Client: The target is a DUF1149 family protein from Enterococcus faecium, possibly one domain of it, and the starting binder is a nanobody. Both are numbered sequentially along the chains shown.

Target: MKVIREKIQVEEFSYFKISYSDGEETILSLTLKKNHEDFYELYLHVYLILENCQFVGTMSQRFSLQAENPTEERQLIYQEISFSLINELLKSFFKLIKCLVYEITEITFDEPGIKLSFIFE

Starting binder: QVQLQESGGGLVQPGGSLRLSCAASGSISSSSHVGWYRQVPGKERELVATILSGGIEIFADSARGRFTISRGNAKNTVYLQMNNLKPEDTAVYYCWSYDKRRGGTDTWGQGTQVTVSS

Computed backbone of the complex, before any changes:
């Protein structure tokens, strides 16, 4: 029952300058992909709406599990992935998104960058 | 303890759509995770789609882009909209909830059969 995580991959991350936000909402969603019995990929899909810009992107993180017990662990893994493990993986994604948004908005607007805070904490 | 009841399963042709509903016997806490799993006979139950208590949605890769998940306004209903169905989507679909406040307890419905066949 040990989790081994690889470095986050940024699949895409696009920035769009907009004049105003028109009631659109920020959406974050995840896709879990099982490639092999020992490997999983977690994709975070980002649609981030701010007052004068938006970001659209996808990031991924590969991880594997060291099985110490048989088939029942795989069933529990889906439940653990949907709660405790997802939380830990999300922290890594959020750290990266906060950094990217801060740097891009600082450059674009020539003022201190936007510092995001995510509701899921 | 909340009890879950699925509905909306049935027989549909490939490319078709179904909407599954899950009714809870009471209000599902906002601190609960909710969602849908499916099981093919002889295989393990697998995730289809869930909504975490914070509103983040998780999809299995096979469901992403074809399925959407939502909660009803009264917080006692969970929906799974399934579009562009394929034969490999044939399974028993279970509604699921996980309540952290009650010591991390899973609750499962009894399942509804979805069959995708020409």
């Amino acid at each position: 029952m040990k989790v081994i995580r690889e470095k986050i991959q940024v699949e895409e991350f696009s920035y769009f300058k907009i004049s105003y936000s028109d009631g659109e909402e920020t959406i974050l969603s995840l896709t879990l992909k099982k490639n092999h019995e020992d490997f999983y990929e977690l994709y975070l899909h980002v649609y981030l709406i701010l007052e004068n810009c938006q970001f659209v992107g996808t990031m991924s993180q590969r991880f594997s599990l060291q099985a110490e017990n048989p088939t029942e662990e795989r069933q529990l893994i889906y439940q653990e992935i949907s709660f405790s493990l997802i939380n830990e993986l999300l922290k890594s994604f959020f750290k990266l998104i906060k950094c990217l948004v801060y740097e891009i908005t600082e450059i674009t607007f020539d003022e201190p960058g936007i510092k995001l805070s995510f509701i899921f904490e | 303890q909340v009890q879950l009841q699925e509905s909306g399963g049935g027989l549909v042709q490939p490319g078709g759509s179904l909407r599954l509903s899950c009714a809870a016997s009471g209000s599902i806490s906002s601190s609960s995770h909710v969602g849908w799993y499916r099981q093919v006979p002889g295989k393990e139950r697998e995730l289809v789609a869930t909504i975490l208590s914070g509103g983040i949605e998780i999809f299995a890769d096979s469901a992403r882009g074809r399925f959407t998940i939502s909660r009803g306004n009264a917080k006692n209903t969970v929906y799974l909209q399934m579009n562009n169905l394929k034969p490999e989507d044939t399974a028993v679909y279970y509604c699921w909830s996980y309540d952290k406040r009650r010591g991390g307890t899973d609750t499962w419905g009894q399942g509804t059969q979805v069959t995708v066949s020409s």

How does the starting design sit?

Consultant: It lies along a target strand and reaches over to a neighbouring helix. In CDR2, the backbones of binder Glu57 and Phe59 hydrogen-bond with target Leu30, and Phe59 also pairs with Leu32. Just beyond, Asp61 pairs with Leu32 through its backbone and rests against Thr31 and Lys33, while the Arg64 side chain hydrogen-bonds to Ser29, Thr31 and His45. Binder Ile56 and Ile58 cover Leu30, and Ile56 also meets Phe120. On the helix side, His33 in CDR1 and Tyr98 in CDR3 both touch target Phe83. Everything here, structures and binding effects alike, is computed from structural models; none of it is measured.

Client: Take Lys100Leu in CDR3 first. What does the lysine do in the starting template?

Consultant: It makes no steady contact with the target. The mutation is predicted to be damaging, so the template keeps Lys100. The model finds no reliable placement for this mutant, so the contacts don't explain the result.

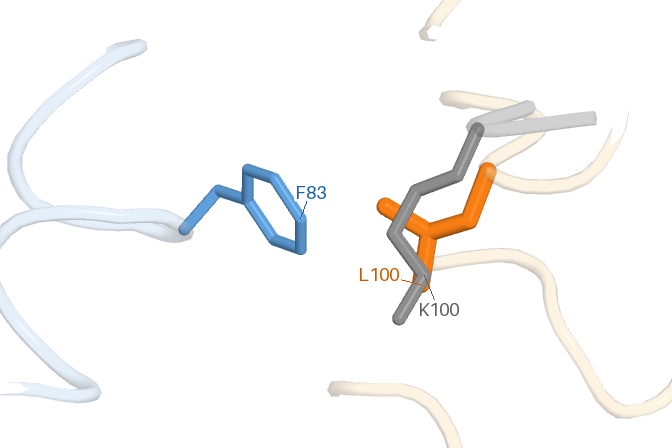
Close-up of Lys100Leu laid onto the earlier design's pose, with the old side chain in gray, the new one in orange and target Phe83 in blue. Only one of the repeated predictions is pictured each time, with dashes for its possible hydrogen bonds; the text counts only contacts that most of the models share.

Client: Next is Asp106Arg, near the end of CDR3. It swaps a short acidic side chain for a long basic one.

Consultant: Asp106 has no lasting contact with the target. The mutation is predicted to be highly advantageous, and Arg106 joins the template. The arginine now lies against target Phe83. Elsewhere, the Tyr37 side chain hydrogen-bonds to the backbone of Gln79, Glu44 meets Ile77, and Arg64 adds a bond to the backbone of Leu30. A likely reason is reach: arginine is long enough to touch a surface that aspartate misses.

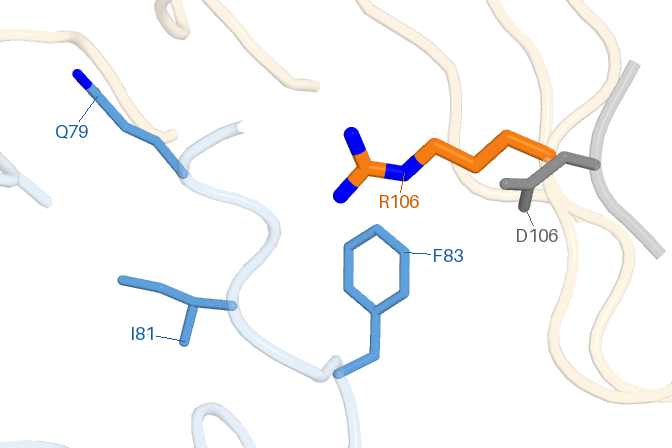
Close-up of Asp106Arg with target residues Gln79, Ile81 and Phe83.

Client: On that template, what about the double mutant Tyr98Leu and Lys100Arg, both in CDR3?

Consultant: Tyr98 sits on target Phe83, and Lys100 now forms a salt bridge with Glu121, the target's last residue. With both mutations, the modelled interface deteriorates, and neither is kept. Leu98 still touches Phe83, and Thr50 joins it there. Arg100 stays beside Glu121 but hydrogen-bonds to its backbone, with no salt bridge listed. Losing that charge pairing may contribute, though the pair can't show which mutation costs more.

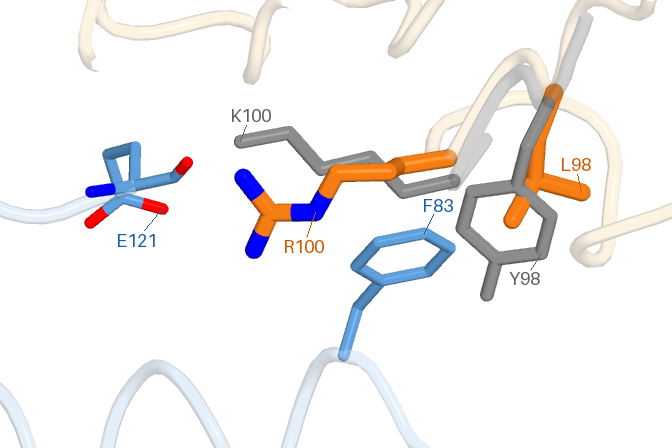
Close-up of Tyr98Leu and Lys100Arg with target residues Phe83 and Glu121.

Client: Now a subtle one in CDR2: Ile58Val, which removes a single methylene.

Consultant: Ile58 covers target Leu30 on the strand. Small as it is, the mutation is predicted to be damaging on this template, so Ile58 stays. Val58 keeps the Leu30 contact and Leu47 gains one with Leu32, but Tyr37 loses its hydrogen bond to the backbone of Gln79. The slightly smaller side chain probably fills the greasy patch a little less well.

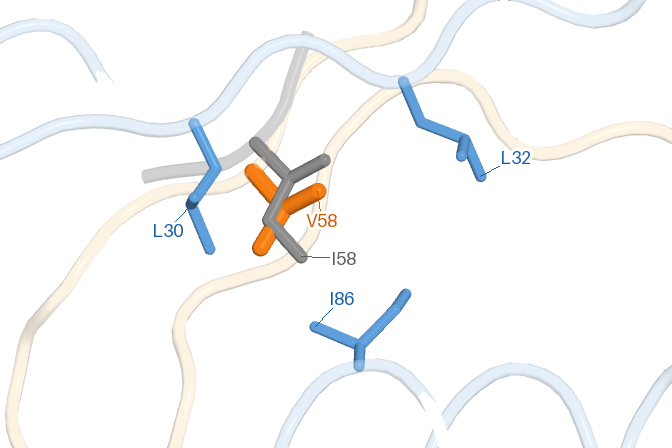
Close-up of Ile58Val with target residues Leu30, Leu32 and Ile86.

Client: And His33Ala in CDR1?

Consultant: His33 rests on target Phe83. Here the modelled interface deteriorates badly, and the template is unchanged. Ala33 still touches Phe83, while Glu44 reaches Gln79, Leu47 reaches Leu32 and Thr50 reaches Phe83. Against that, the Tyr37 bond to Gln79 and the salt bridge from Lys100 to Glu121 both disappear. Alanine is small and nonpolar, so it probably can't replace the surface or the polarity of histidine.

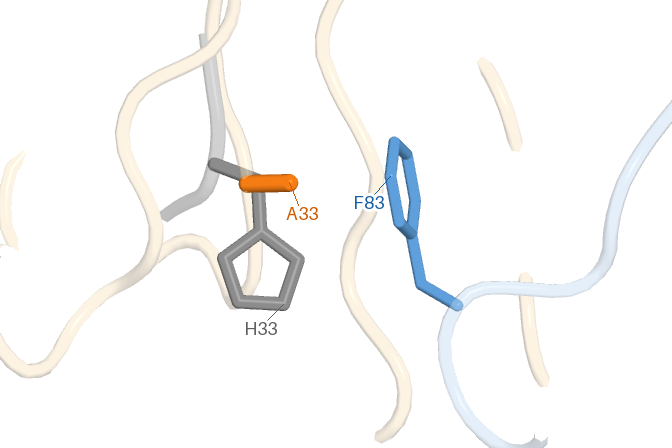
Close-up of His33Ala with target Phe83.

Client: Lys100Leu comes up again, this time with Arg106 in place. Does the background matter?

Consultant: Lys100 now has a partner, the salt bridge with target Glu121. Even so, the answer matches the earlier one: the mutation is predicted to be damaging, and lysine stays. Leu100 has no steady contact. Leu47 and Ile58 reach Leu32 and Thr50 meets Phe83, but Arg106 leaves Phe83 and Tyr37 loses its bond to Gln79. An uncharged leucine can't pair with an acidic residue, which probably accounts for part of the loss on this template.

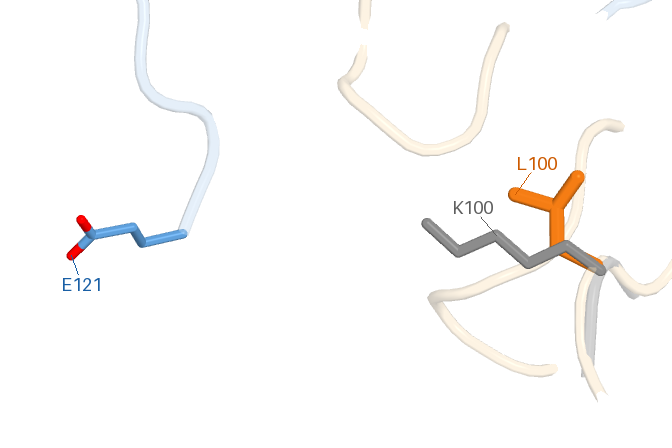
Close-up of Lys100Leu with target Glu121.

Client: What about Ser53Met in CDR2?

Consultant: Ser53 only grazes target Glu121. The mutation is nonetheless predicted to be severely damaging, and Ser53 is retained. No trustworthy placement emerges for Met53, so there are no new contacts to read. One possibility is that a long, greasy side chain suits this spot beside an acidic residue poorly.

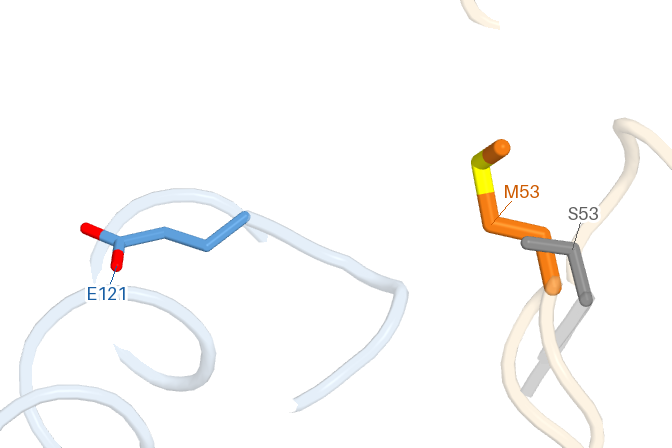
Close-up of Ser53Met with target Glu121.

Client: Then a double mutant: Ser31Ala in CDR1 with Ile58Lys in CDR2.

Consultant: Ser31 has no steady target contact, whereas Ile58 covers Leu30. Together the mutations make the modelled interface much worse, and both are dropped. The model can't place this mutant with confidence. Putting a charged lysine against leucine is a plausible cause, but Ser31Ala isn't tested separately.

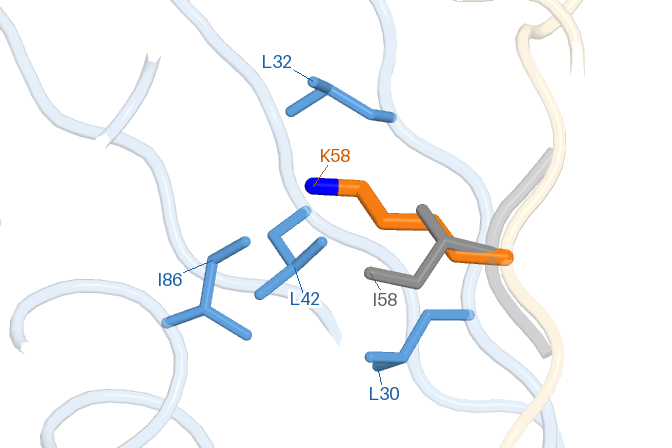
Close-up of Ile58Lys laid onto the earlier design's pose, with target residues Leu30, Leu32, Leu42 and Ile86.

Client: Suppose both CDR2 isoleucines become aromatic, Ile56Phe and Ile58Phe.

Consultant: Ile56 sits among target Leu28, Leu30 and Leu90, with Ile58 on Leu30. The pair is predicted to be severely damaging, so both isoleucines remain. The binder moves to a different site, where Phe56 touches Phe13, Leu100 and Ile104, and Phe58 touches Ile104 and Ile107. The bulkier rings may not fit the original patch, though the pair can't say which one is responsible.

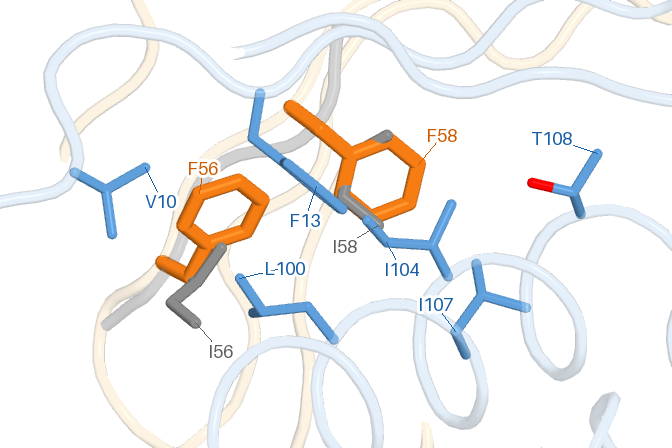
Close-up of Ile56Phe and Ile58Phe, with the old binder laid onto the new pose and target residues Val10, Phe13, Leu100, Ile104, Ile107 and Thr108.

Client: Next, Ile58Ala together with Trp96Phe, which pairs a CDR2 change with one in CDR3.

Consultant: Ile58 covers target Leu30 and Trp96 lies on Phe83. The modelled interface deteriorates, and the template stands. Ala58 and Phe96 keep those same partners, but the Tyr37 bond to the backbone of Gln79 is gone. Both replacements are smaller, so reduced nonpolar contact is a reasonable guess; the share of each is unknown.

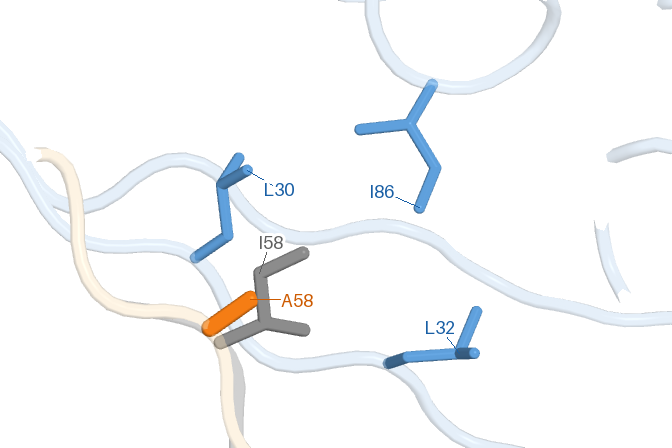
Close-up of Ile58Ala with target residues Leu30, Leu32 and Ile86.

Client: Back to position 53, with a polar side chain this time: Ser53Asn.

Consultant: The serine has only that marginal touch on target Glu121. Asparagine is predicted to be damaging too, though less so than methionine, and Ser53 stays. Asn53 makes no steady contact, and the Lys100 salt bridge with Glu121 is lost. The larger side chain may disturb that charged neighbour.

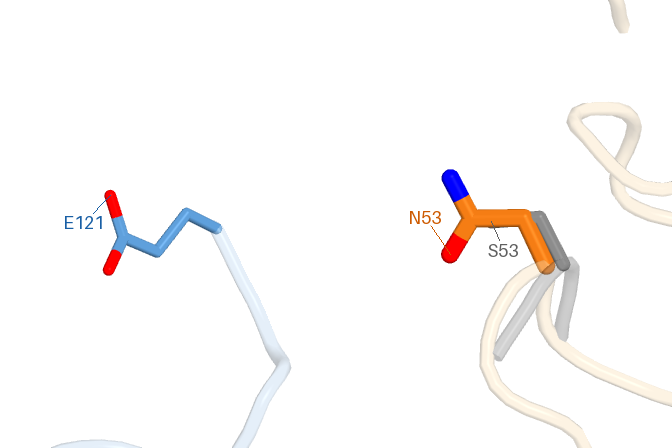
Close-up of Ser53Asn with target Glu121.

Client: Ile58Val returns, now combined with Tyr98Asp in CDR3. How does that pair fare?

Consultant: Ile58 is on target Leu30 and Tyr98 on Phe83. This pair is predicted to be advantageous, and both mutations enter the template beside Arg106. Val58 holds on to Leu30, while Asp98 has no steady contact yet. Tyr37 now hydrogen-bonds to the backbone of Ile81, Leu47 meets Leu32 and Thr50 meets Phe83. In exchange, Glu44 leaves Ile77, Arg106 leaves Phe83 and the Lys100 salt bridge goes. Since Ile58Val alone is damaging on the same template, the gain seems to depend on Tyr98Asp, but the contacts don't clearly explain why.

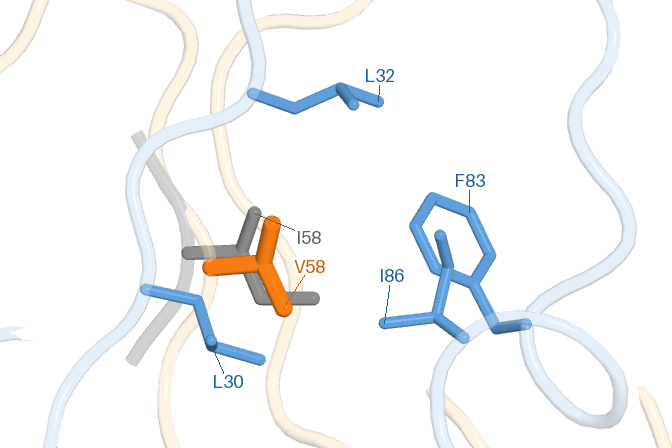
Close-up of Ile58Val with target residues Leu30, Leu32, Phe83 and Ile86.

Client: On the updated template, what does Trp96Asn do? It trades a large aromatic for a small polar residue.

Consultant: Trp96 lies against target Phe83. The mutation is predicted to be advantageous, so Asn96 joins Arg106, Val58 and Asp98. Asn96 still touches Phe83. Around it, His33 reaches Asn87, Tyr37 reaches Phe83 and Glu44 forms a salt bridge with Lys34. Tyr37 and Glu44 give up hydrogen bonds at Gln79, and Arg45 loses its salt bridge with Glu80. The smaller side chain probably leaves its neighbours more room near Phe83.

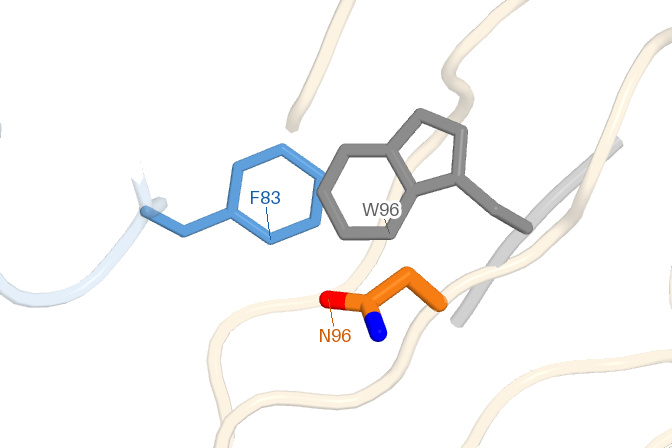
Close-up of Trp96Asn with target Phe83.

Client: Phe59His sits on the strand-pairing stretch of CDR2. Does it disturb the pairing?

Consultant: Phe59 pairs with target Leu30 and Leu32 through its backbone. The mutation is predicted to be tolerated, with essentially no change, so the template keeps phenylalanine. His59 preserves both backbone bonds. Leu52 shifts from Phe83 to Ile86, His33 leaves Ser84 and Arg64 loses a bond to Ser29. The neutral result fits a position whose listed contacts come from the backbone, not the side chain.

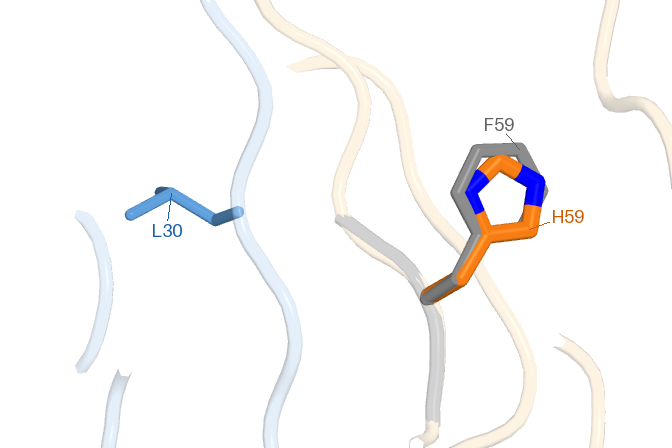
Close-up of Phe59His with target Leu30.

Client: What about Leu52Met, also in CDR2?

Consultant: Leu52 nestles against target Phe83 and Asn87. Met52 is predicted to be damaging, and leucine stays. Methionine keeps both partners and adds Ile86, yet His33 loses Ser84, Leu47 loses Phe83, and Asp98 loses its hydrogen bond to the backbone of Phe83. The longer, more flexible side chain may unsettle its neighbours.

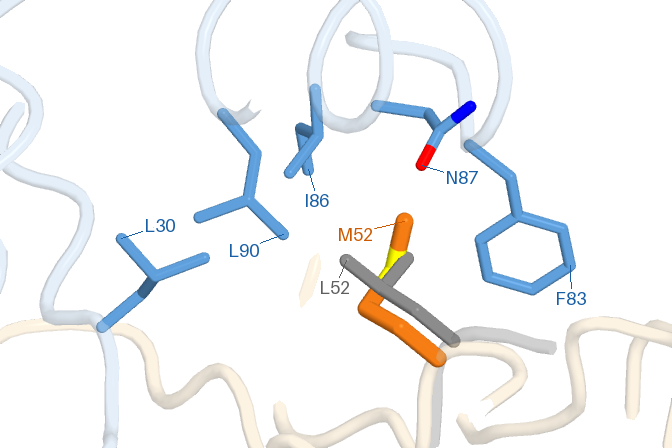
Close-up of Leu52Met with target residues Leu30, Phe83, Ile86, Asn87 and Leu90.

Client: And Leu52Thr at the same position, which is shorter and more polar?

Consultant: The leucine contacts are the same, with Phe83 and Asn87. This time the mutation is predicted to be severely damaging, and Leu52 is kept again. The mutant has no dependable placement. Threonine offers less nonpolar surface to a largely greasy neighbourhood, which is the likely problem.

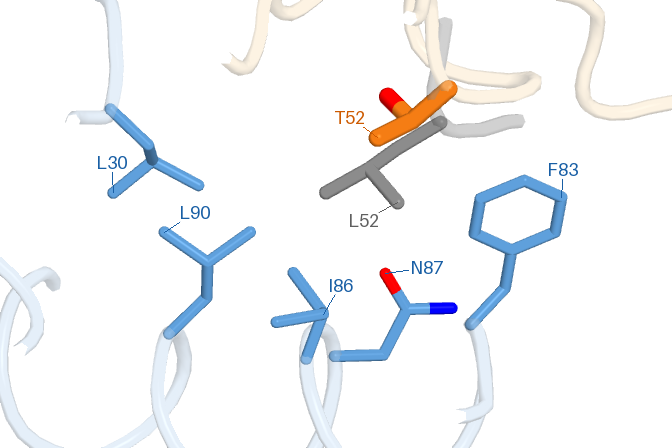
Close-up of Leu52Thr with target residues Leu30, Phe83, Ile86, Asn87 and Leu90.

Client: Consider two CDR3 mutations together, Asn96Met and Arg106Leu.

Consultant: Asn96 touches target Phe83. Arg106 now forms a salt bridge with Glu80 and also rests against Ser82. The modelled interface deteriorates sharply, and neither mutation is adopted. Met96 stays on Phe83, but Leu106 has no steady contact. His33 also leaves Ser84 and Asn87, and Glu44 leaves Tyr78. Loss of the positive charge facing Glu80 is a likely contributor, though Asn96Met could add to the damage.

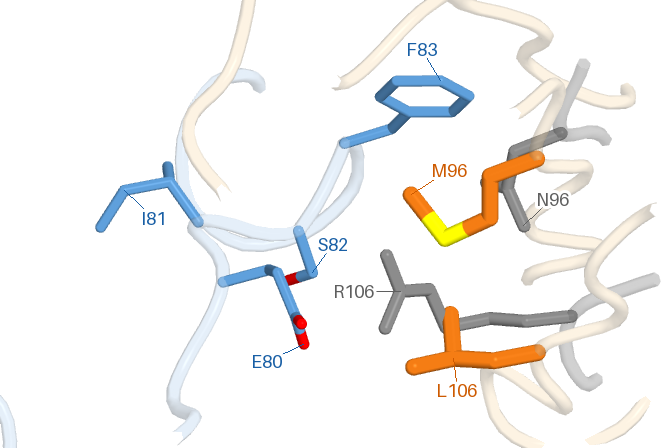
Close-up of Asn96Met and Arg106Leu with target residues Glu80, Ile81, Ser82 and Phe83.

Client: Asp98Phe would put an aromatic back at position 98. What does the aspartate do by now?

Consultant: It has become well connected: its side chain hydrogen-bonds to target Ser84 and to the backbones of Phe83 and Ser84. The mutation is predicted to be severely damaging, and Asp98 stays. Phe98 touches only Phe83. His33 drops Ser84 and Asn87, and Tyr37 drops Glu80. Phenylalanine's nonpolar side chain can't replace those hydrogen bonds, which probably explains much of the loss.

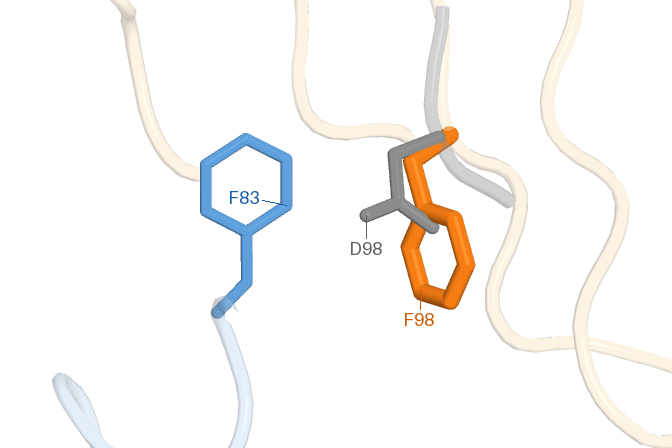
Close-up of Asp98Phe, with the old binder laid onto the new pose and target Phe83.

Client: Then Glu57Met with Val58Glu, side by side in CDR2.

Consultant: Glu57 pairs with target Leu30 through its backbone, and Val58 covers Leu30 and Ile86. Together the mutations are predicted to be severely damaging, and the template keeps both residues. No credible placement appears for the mutant. A charged glutamate facing leucine and isoleucine is a plausible cause, but the effect of Glu57Met alone is unknown.

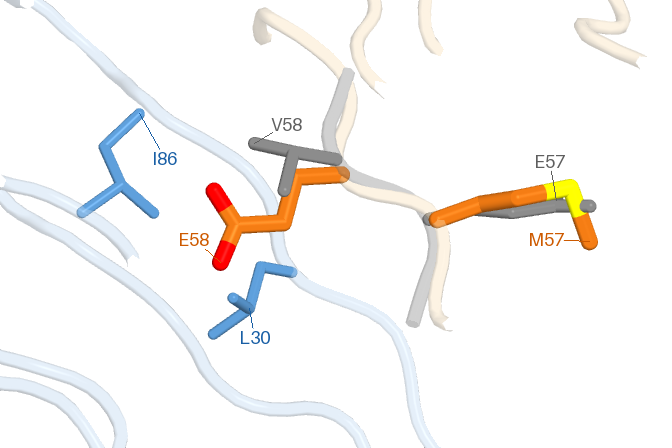
Close-up of Glu57Met and Val58Glu laid onto the earlier design's pose, with target residues Leu30 and Ile86.

Client: Which design stands as the overall best?

Consultant: It is the template carrying Ile58Val, Trp96Asn, Tyr98Asp and Asp106Arg, predicted to bind far better than the starting design.

Final binder: QVQLQESGGGLVQPGGSLRLSCAASGSISSSSHVGWYRQVPGKERELVATILSGGIEVFADSARGRFTISRGNAKNTVYLQMNNLKPEDTAVYYCNSDDKRRGGTRTWGQGTQVTVSS

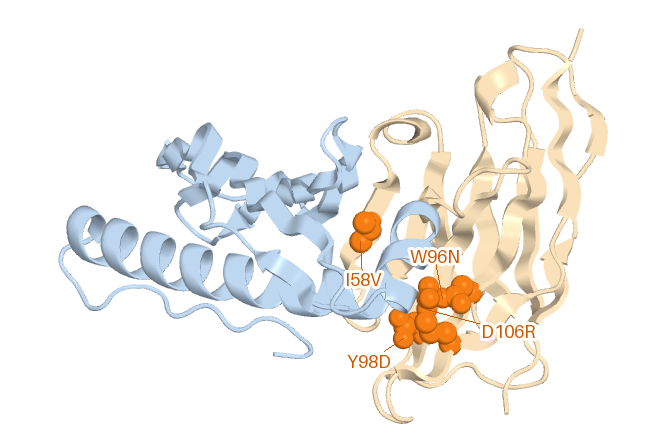
The whole final complex, with the target in pale blue, the binder in pale orange and the side chains that differ from the start as orange spheres.

Client: So what does this target want from a binder?

Consultant: The predictions favor a strand-pairing edge beside a greasy patch, with polar and charged groups around it. Backbone pairing from positions 57, 59 and 61 meets target Leu30 and Leu32; at 59, histidine does as well as phenylalanine.

For the patch, compact nonpolar side chains look best. Leu52 is preferred over methionine and, more strongly, over threonine. Position 58 suits isoleucine or valine, with valine costly alone but present in the best design. Alanine, phenylalanine, lysine and glutamate there all appear in losing pairs, so their individual costs stay uncertain. Ile56 spans Leu28, Leu30, Leu90 and Phe94, and its phenylalanine swap is likewise tested only in a pair.

Around target Phe83, the predictions favor His33 over alanine, Asn96 over tryptophan, and Asp98, which bonds with Ser84, over phenylalanine. Ser53 is best left small, since both larger replacements do worse.

Basic side chains suit the target's acidic residues: Arg106 pairs with Glu80, and Lys100 pairs with Glu88 in the final model. Leucine at 100 is unfavorable in both backgrounds, while arginine there is tested only alongside Tyr98Leu. At 106, an acidic residue is much worse than arginine, and leucine looks poor, though only in a pair. The things to avoid are charge against the leucine patch, extra bulk at 53, and loss of the basic groups at 100 and 106.